# Fitting an antibody to a helical face of a MerR-type protein

How can antibody loops grip a surface that mixes small nonpolar patches with charges and glutamine amides? Burying carbon is rewarding, but covering a polar group costs it its water, and the binder must offer something in return. The target here is an HTH merR-type domain-containing protein from Pseudomonadota, the site lies on its helices, and the binder is an antibody Fv.

Target: MKTYAISEVAARLGLSAHALRYYERAGLLDPVTRVAGRRRYAETDLAWIRFIQRLRATGMPMRQIGGYAQLRRQGEASVDARLALLQEHLQRLAVRESELVAHRAALTEKIEVYRRMQRSAVSNSGKGERK

Starting design: VH: EVQLQESGPSLVKPSQTLSLTCSVTGDSKTVFYLSWIRKFPGNKLEYMGYIILNIVTYYHPSLKSRISITRDTSKNQYYLQLNSVTTEDTATYYCASGIIRVWGAGTTVTVSS VL: DIVLTQSPATLSVTPGDSVSLSCRASQSVSNLRHWYQQKSHESPRLLIKYGTTLESGIPSRFSGSGSGTDFTLSINSVETEDFGMYFCQQVYSPSRTFGGGTKLEIK

Structure prediction before any mutation:
Amino acid sequence: MKTYAISEVAARLGLSAHALRYYERAGLLDPVTRVAGRRRYAETDLAWIRFIQRLRATGMPMRQIGGYAQLRRQGEASVDARLALLQEHLQRLAVRESELVAHRAALTEKIEVYRRMQRSAVSNSGKGERK
Amino acid sequence: EVQLQESGPSLVKPSQTLSLTCSVTGDSKTVFYLSWIRKFPGNKLEYMGYIILNIVTYYHPSLKSRISITRDTSKNQYYLQLNSVTTEDTATYYCASGIIRVWGAGTTVTVSS
Amino acid sequence: DIVLTQSPATLSVTPGDSVSLSCRASQSVSNLRHWYQQKSHESPRLLIKYGTTLESGIPSRFSGSGSGTDFTLSINSVETEDFGMYFCQQVYSPSRTFGGGTKLEIK
């Protein structure tokens, strides 16, 4: 079965070796197999680390990723709990999306106010707009 | 195999706090996800909330300021607290595990002066 | 919140009839939906999980079908032990809402 050195995994996944060791210390990975004192990663380890990267990219707190990893070790018995954890996170993402839409709308509205002021000033041949 | 059993008072006065315990026996280490559900007179079911691994809790918005769900792993027990109860909180309360495959027997709580 | 509407509220049948109980969701819940039975003085019992999967120990006369917005519990040849309350539930969102229930009764 193909295995990878820590430097190969880091290169393939766009992570530092420090981050990979941290994932192991933080319990996000099972203890990685060592051969002659060096870490050897299996393809299944890479697939799991990629999933961790996706969870992190969505802003999932490390404590919750750790809980997900703990549940994953329980196999089929924890599928419903893992689903619930992801559903809760998805709901939080939806709230954040709503907030961003509102912030963007408020910014757009403010920009339009200044554009109207600018048009007024140009139309009158006047100078300068101030807040 | 897992068994769930609710316990607590059957009568609570308005404005008091309802406190219930769900005891887990059998293969208790397979319980990672515990829900509280209640059934009102008239056979309406309400999902109250859940707890996962002492990490994530969910509370139904209608209960959010009044409810607390906690876990004591060392005792294999889960707890429901519902503050400031009214007669509208009269119901049969259940704990349930997993995708709600395993239900406790239920405990009926009456809120009355 | 996702609202589940069950119909009919009461369904009167003779043992041996085949019946369908309906649940309508206010938005799609995909296959994240379950069906429960509750007989008098008993706790609810899971019948169908994830829309179509029969729970272990449940008779094969029970089946689930439908879409994420309109789904059905079917009982092929109702037996006397099947009378009681039936509830649908969505688990698509954390609110995990139940339907209002359908009472299956004799005659």

All structures and outcomes below are a structural model's predictions, plausible but untested by experiment. Numbering runs sequentially along each chain, with no antibody scheme applied. Each trial is compared with the parent sequence, the best design so far.

## Trial 1: heavy-chain L53F

What happens when a CDR-H2 leucine becomes aromatic?

Result: L53F is predicted to be very harmful. Leu53 lies against the target's Gly67, Gln70 and Leu71, whereas the variant cannot be placed reliably. Glycine leaves a shallow hollow on a helix, which may fit leucine but not a rigid ring.

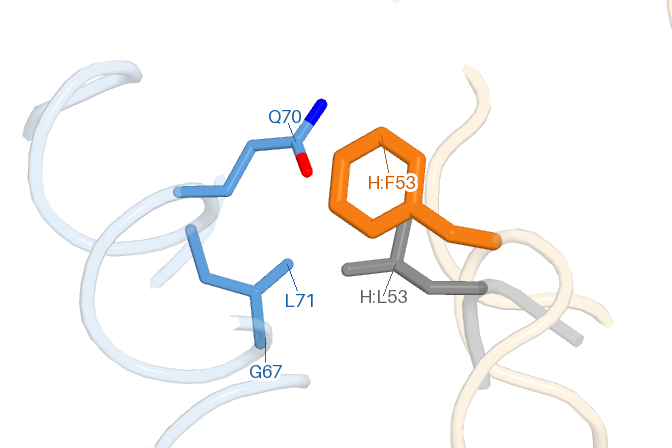
Heavy-chain L53F by Gly67, Gln70 and Leu71, with the old side chain gray, the new one orange and target residues blue. Each close-up shows one of several predicted models, with close polar atoms joined by dashes; a bond that most other predictions lack is treated as absent in the text.

## Trial 2: heavy-chain F32L and I52L

Can leucine stand in for other hydrophobic residues in CDR-H1 and CDR-H2?

Result: Computed binding goes down. Phe32 covers the target's Leu71, Gln74, Ala77 and Ser78, and Ile52 meets Ala84 and Leu85. The variant's position is uncertain. Shape probably matters as well as hydrophobicity, though either substitution could be responsible.

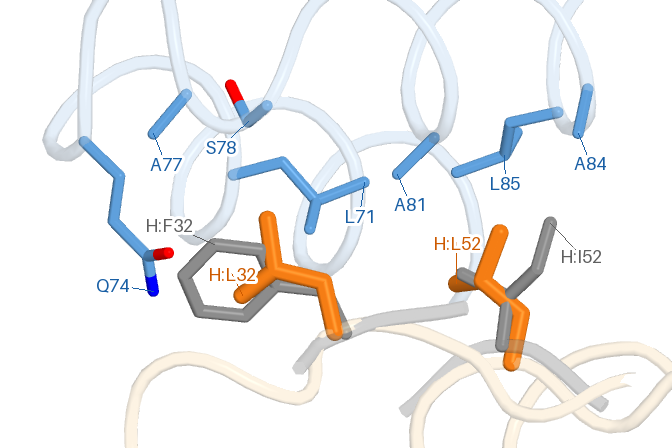
Heavy-chain F32L and I52L with target Leu71, Gln74, Ala77, Ser78, Ala84 and Leu85.

## Trial 3: light-chain L32K

How does a positive charge fare in CDR-L1?

Result: The variant ranks far lower. Leu32 only grazes the target's Leu83 and Gln87, yet with lysine no dependable complex emerges. Neither neighbor offers a countercharge, so desolvating the amine may go unrepaid.

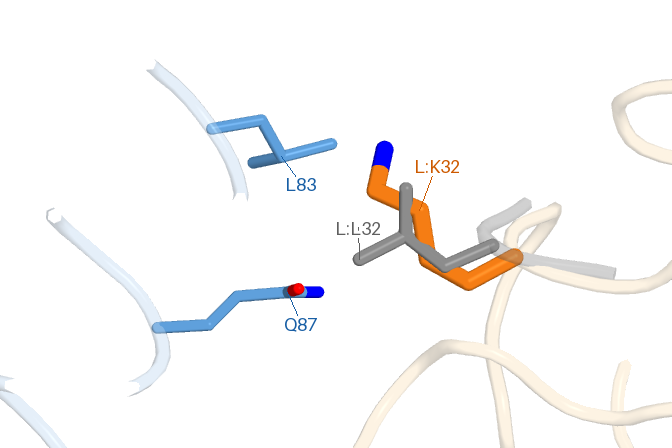
Light-chain L32K near target Leu83 and Gln87.

## Trial 4: heavy-chain I52R and I55K

What if both CDR-H2 isoleucines become basic?

Result: The pair is computed to be strongly unfavorable. Ile52 rests on the target's Ala84 and Leu85, while Ile55 lies along Arg63 and Gln64, with a backbone hydrogen bond to Arg63. The variant has no well-defined binding mode. Charge on a nonpolar patch, or repulsion from Arg63, could explain this.

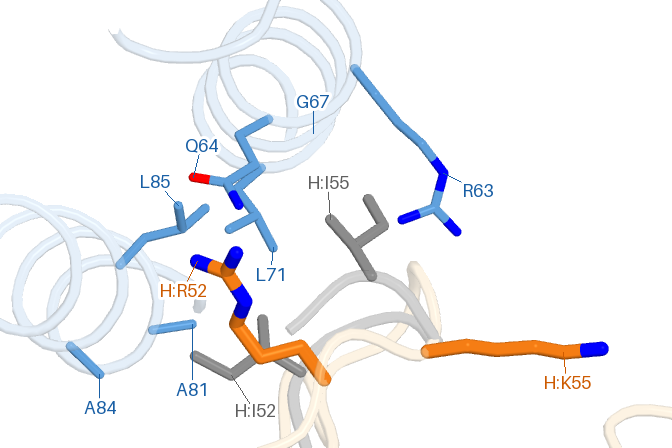
Heavy-chain I52R and I55K, laid onto the earlier design's pose, near target Arg63, Gln64, Ala84 and Leu85.

## Trial 5: light-chain Y92N

What follows from trading a CDR-L3 ring for a small amide?

Result: Y92N is predicted to be helpful and enters the parent sequence. Tyrosine and asparagine both make a backbone hydrogen bond to the target's Gln87. The ring appears dispensable, but this unchanged contact does not explain the gain.

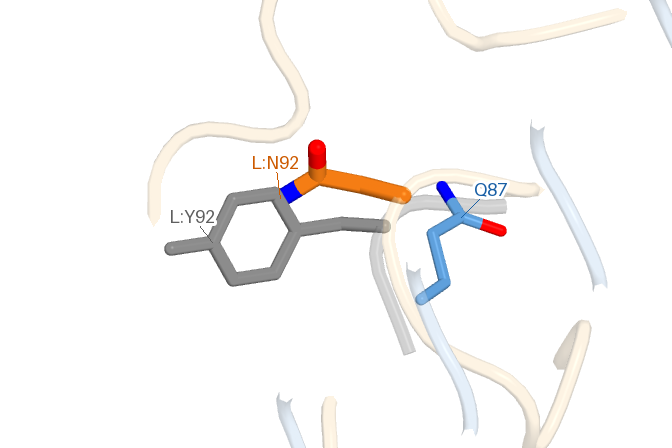
Light-chain Y92N beside target Gln87.

## Trial 6: heavy-chain Y58D

How does an acid do at the edge of CDR-H2?

Result: Y58D is inferior by the score. Tyr58 brushes the target's Gln91, while Asp58 sits against Glu88, plausibly an uncomfortable pairing of like charges. Heavy-chain Tyr50 gains contact with target Ala84, but Ile55 loses its backbone hydrogen bond to Arg63.

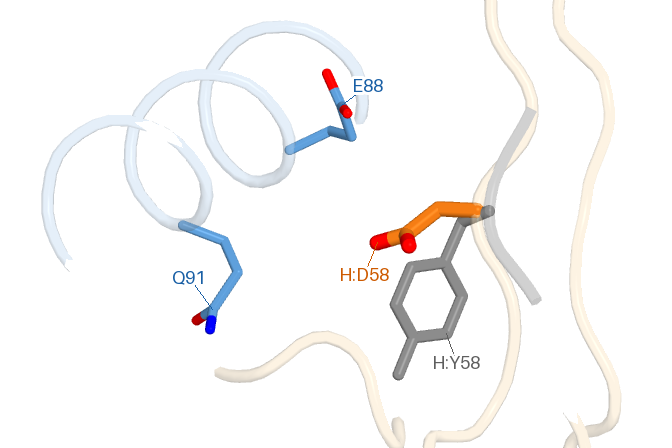
Heavy-chain Y58D with target Glu88 and Gln91.

## Trial 7: heavy-chain F32Y and Y33K

What if CDR-H1 gains a hydroxyl and a charge?

Result: Computed binding goes down sharply, and the model finds no convincing placement. In the parent sequence, Phe32 covers the patch around target Leu71, and Tyr33 spans Asp80, Ala81 and Ala84. Lysine might pair with Asp80, but it gives up a flat surface suited to the alanines. Burying the new hydroxyl could also cost something.

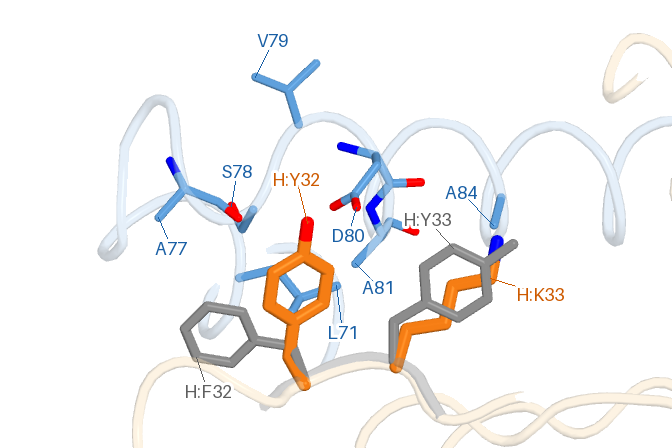
Heavy-chain F32Y and Y33K, laid onto the earlier design's pose, near target Leu71, Ala77, Asp80, Ala81 and Ala84.

## Trial 8: heavy-chain I55V

What difference does one carbon fewer make in CDR-H2?

Result: I55V ranks higher and is carried forward. Valine keeps isoleucine's contact with the target's Arg63 and Gln64, although the backbone hydrogen bond to Arg63 disappears. The shorter branch may settle more easily against these long side chains, but the contacts show no clear cause.

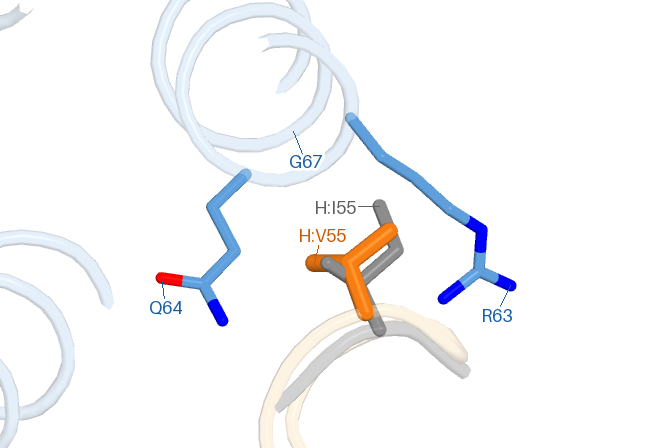
Heavy-chain I55V with target Arg63, Gln64 and Gly67.

## Trial 9: heavy-chain V55I and light-chain R96L

How does restoring that isoleucine combine with removing a CDR-L3 charge?

Result: The combination is computed to be unfavorable. Heavy-chain position 55 still meets the target's Arg63 and Gln64. Light-chain Arg96 hydrogen-bonds to Gln87, whereas leucine has no side-chain donor and makes no lasting contact. That loss may matter, but the reversion alone could account for the decline.

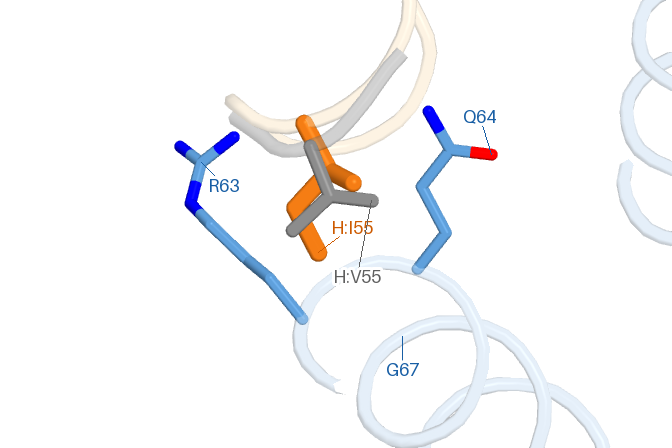
Heavy-chain V55I with target Arg63, Gln64 and Gly67.

## Trial 10: heavy-chain Y58R

What does a base do where the acid was tried?

Result: Y58R is predicted to be harmful. Tyr58 by now leans on the target's Glu88. Arginine adds a salt bridge there and a hydrogen bond to Gln91, while heavy-chain Tyr50 trades its hydrogen bond to the Ala84 backbone for one to Glu88. With both charges ranking below tyrosine, a neutral ring seems to suit this edge better, perhaps because it costs less to desolvate.

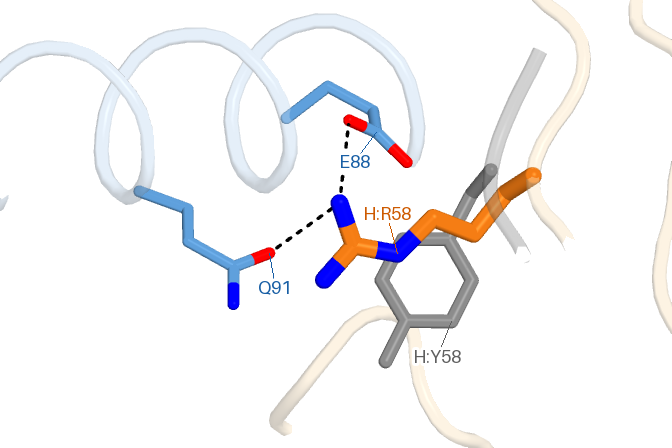
Heavy-chain Y58R beside target Glu88 and Gln91.

## Trial 11: heavy-chain T57W

What happens when a CDR-H2 threonine grows into tryptophan?

Result: T57W is far inferior by the score. Thr57 only skims the target's Glu88, and the variant yields no trustworthy arrangement. The indole may crowd the interface or distort the loop.

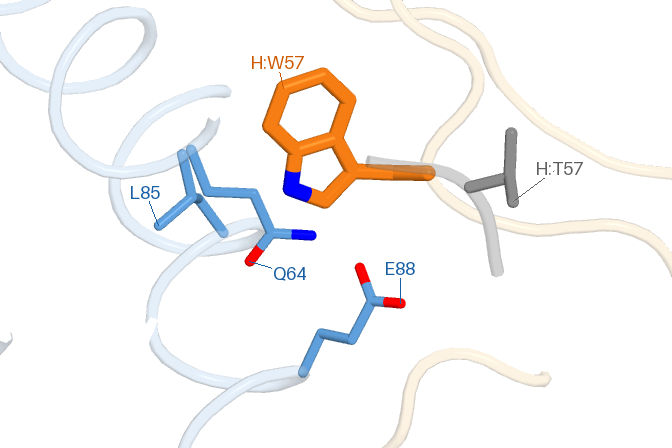
Heavy-chain T57W near target Gln64, Leu85 and Glu88.

## Trial 12: heavy-chain V56L and I99S

What about a longer residue in CDR-H2 with a smaller, polar one in CDR-H3?

Result: Computed binding goes up, and both substitutions join the parent sequence. Leu56 keeps valine's contacts with the target's Leu85 and Glu88 but leaves Gln64, and heavy-chain Tyr58 eases off Glu88. Ser99, like isoleucine, touches Asp80 and bonds to it through the backbone. Leucine may fit Leu85 better, or serine may be a better neighbor for a carboxylate; the trial cannot separate them.

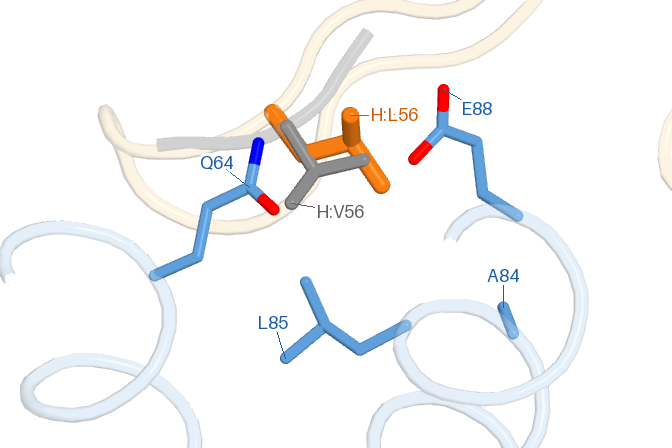
Heavy-chain V56L with target Gln64, Ala84, Leu85 and Glu88.

## Trial 13: light-chain S93N

Does swapping a hydroxyl for an amide matter in CDR-L3?

Result: S93N is predicted to be harmless but no real help, so serine stays. Ser93 grazes the target's Gln87, and asparagine grazes Gln91 as well. Such glancing contacts probably contribute little.

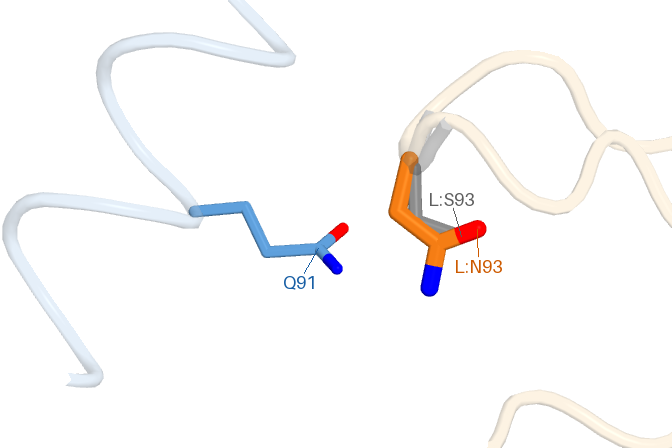
Light-chain S93N near target Gln91.

## Trial 14: heavy-chain L56R

How does arginine compare with the new CDR-H2 leucine?

Result: It ranks lower. Leu56 meets the target's Leu85 and Glu88. Arginine keeps Leu85, reaches Gln64 and forms a salt bridge with Glu88, but also approaches the target's Arg92. Heavy-chain Val55 and Ser99 lose their backbone hydrogen bonds to Gln64 and Asp80, respectively. Repulsion and lost bonds likely outweigh the ion pair.

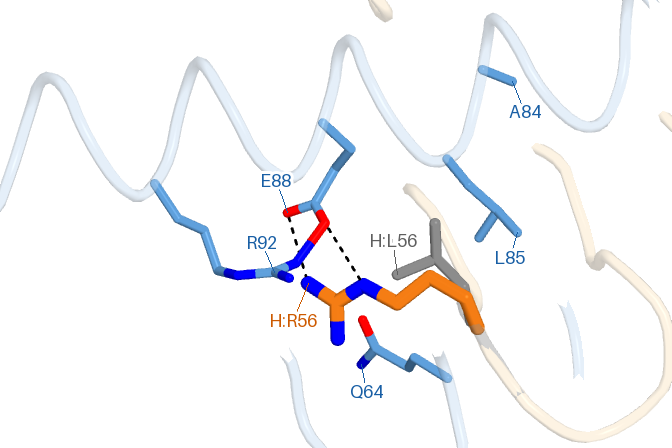
Heavy-chain L56R with target Gln64, Leu85, Glu88 and Arg92.

## Trial 15: heavy-chain Y58R and I100L

What happens to Y58R in this newer background, alongside an isomer swap in CDR-H3?

Result: Predicted binding goes down. Where Tyr58 now only brushes the target's Glu88 and Gln91, arginine again makes its salt bridge and hydrogen bond. Heavy-chain Ile52 loses contact with Ala84, and neither residue at position 100 steadily touches the target. This echoes Y58R alone, though I100L could act indirectly.

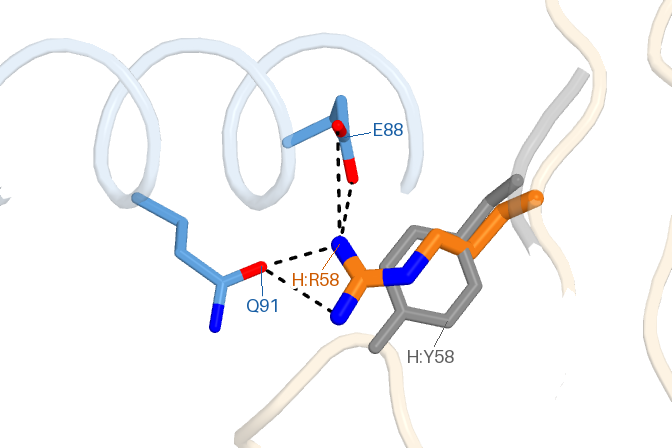
Heavy-chain Y58R with target Glu88 and Gln91.

## Trial 16: heavy-chain L56I and S99L

What if these CDR-H2 and CDR-H3 positions take other aliphatic residues?

Result: The pair is computed to be highly unfavorable. Ile56 adds the target's Gln64 to leucine's Leu85 and Glu88 contacts, Leu99 engages Asp80 as serine does, and the backbone hydrogen bond of heavy-chain Val55 shifts from Gln64 to Arg63. These modest changes hardly explain so large a drop. As before trial 12, position 56 is beta-branched and position 99 hydrophobic, so either feature may be costly.

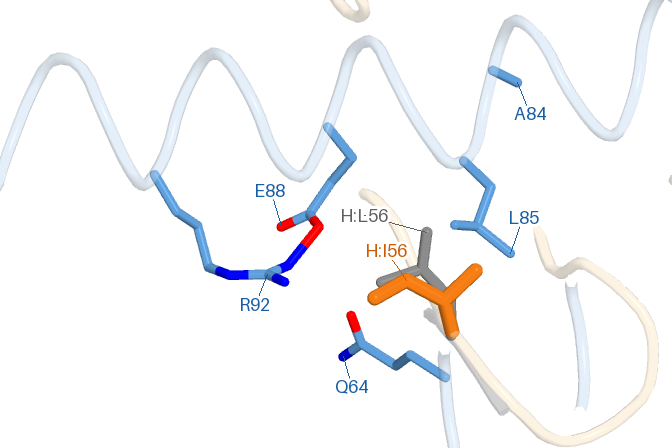
Heavy-chain L56I with target Gln64, Leu85, Glu88 and Arg92.

## What this target wants

The best design comes from trial 12 and carries heavy-chain I55V, V56L and I99S with light-chain Y92N. It ranks far higher than the start, and its predicted interface is moderately confident.

Final design: VH: EVQLQESGPSLVKPSQTLSLTCSVTGDSKTVFYLSWIRKFPGNKLEYMGYIILNVLTYYHPSLKSRISITRDTSKNQYYLQLNSVTTEDTATYYCASGSIRVWGAGTTVTVSS VL: DIVLTQSPATLSVTPGDSVSLSCRASQSVSNLRHWYQQKSHESPRLLIKYGTTLESGIPSRFSGSGSGTDFTLSINSVETEDFGMYFCQQVNSPSRTFGGGTKLEIK

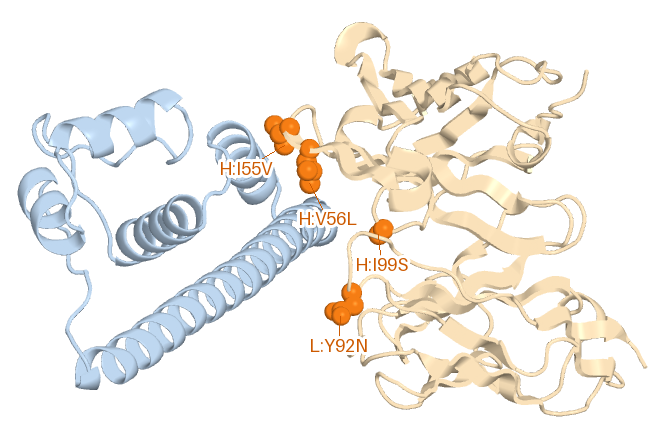
The final complex, target pale blue and binder pale orange, with side chains that differ from the start as orange spheres.

The predictions favor a closely fitted, largely nonpolar heavy-chain surface: aromatic Phe32 and Tyr33 over the target's Leu71 and Ala81, Ile52 on Ala84 and Leu85, Leu53 over Gly67, and compact Val55 beside Arg63 and Gln64. Leu56 against Leu85 and small, polar Ser99 at Asp80 are favored as a pair. In the light chain, nonpolar Leu32 meets target Leu83, while Arg96 and the backbones of Val91 and Asn92 hydrogen-bond to Gln87.

The predictions argue against large rings at heavy-chain 53 and 57, lysine at light-chain 32, and either charge at heavy-chain 58. They also discourage reaching for the target's Glu88 with arginine, since each variant that gains that salt bridge ranks below its parent sequence.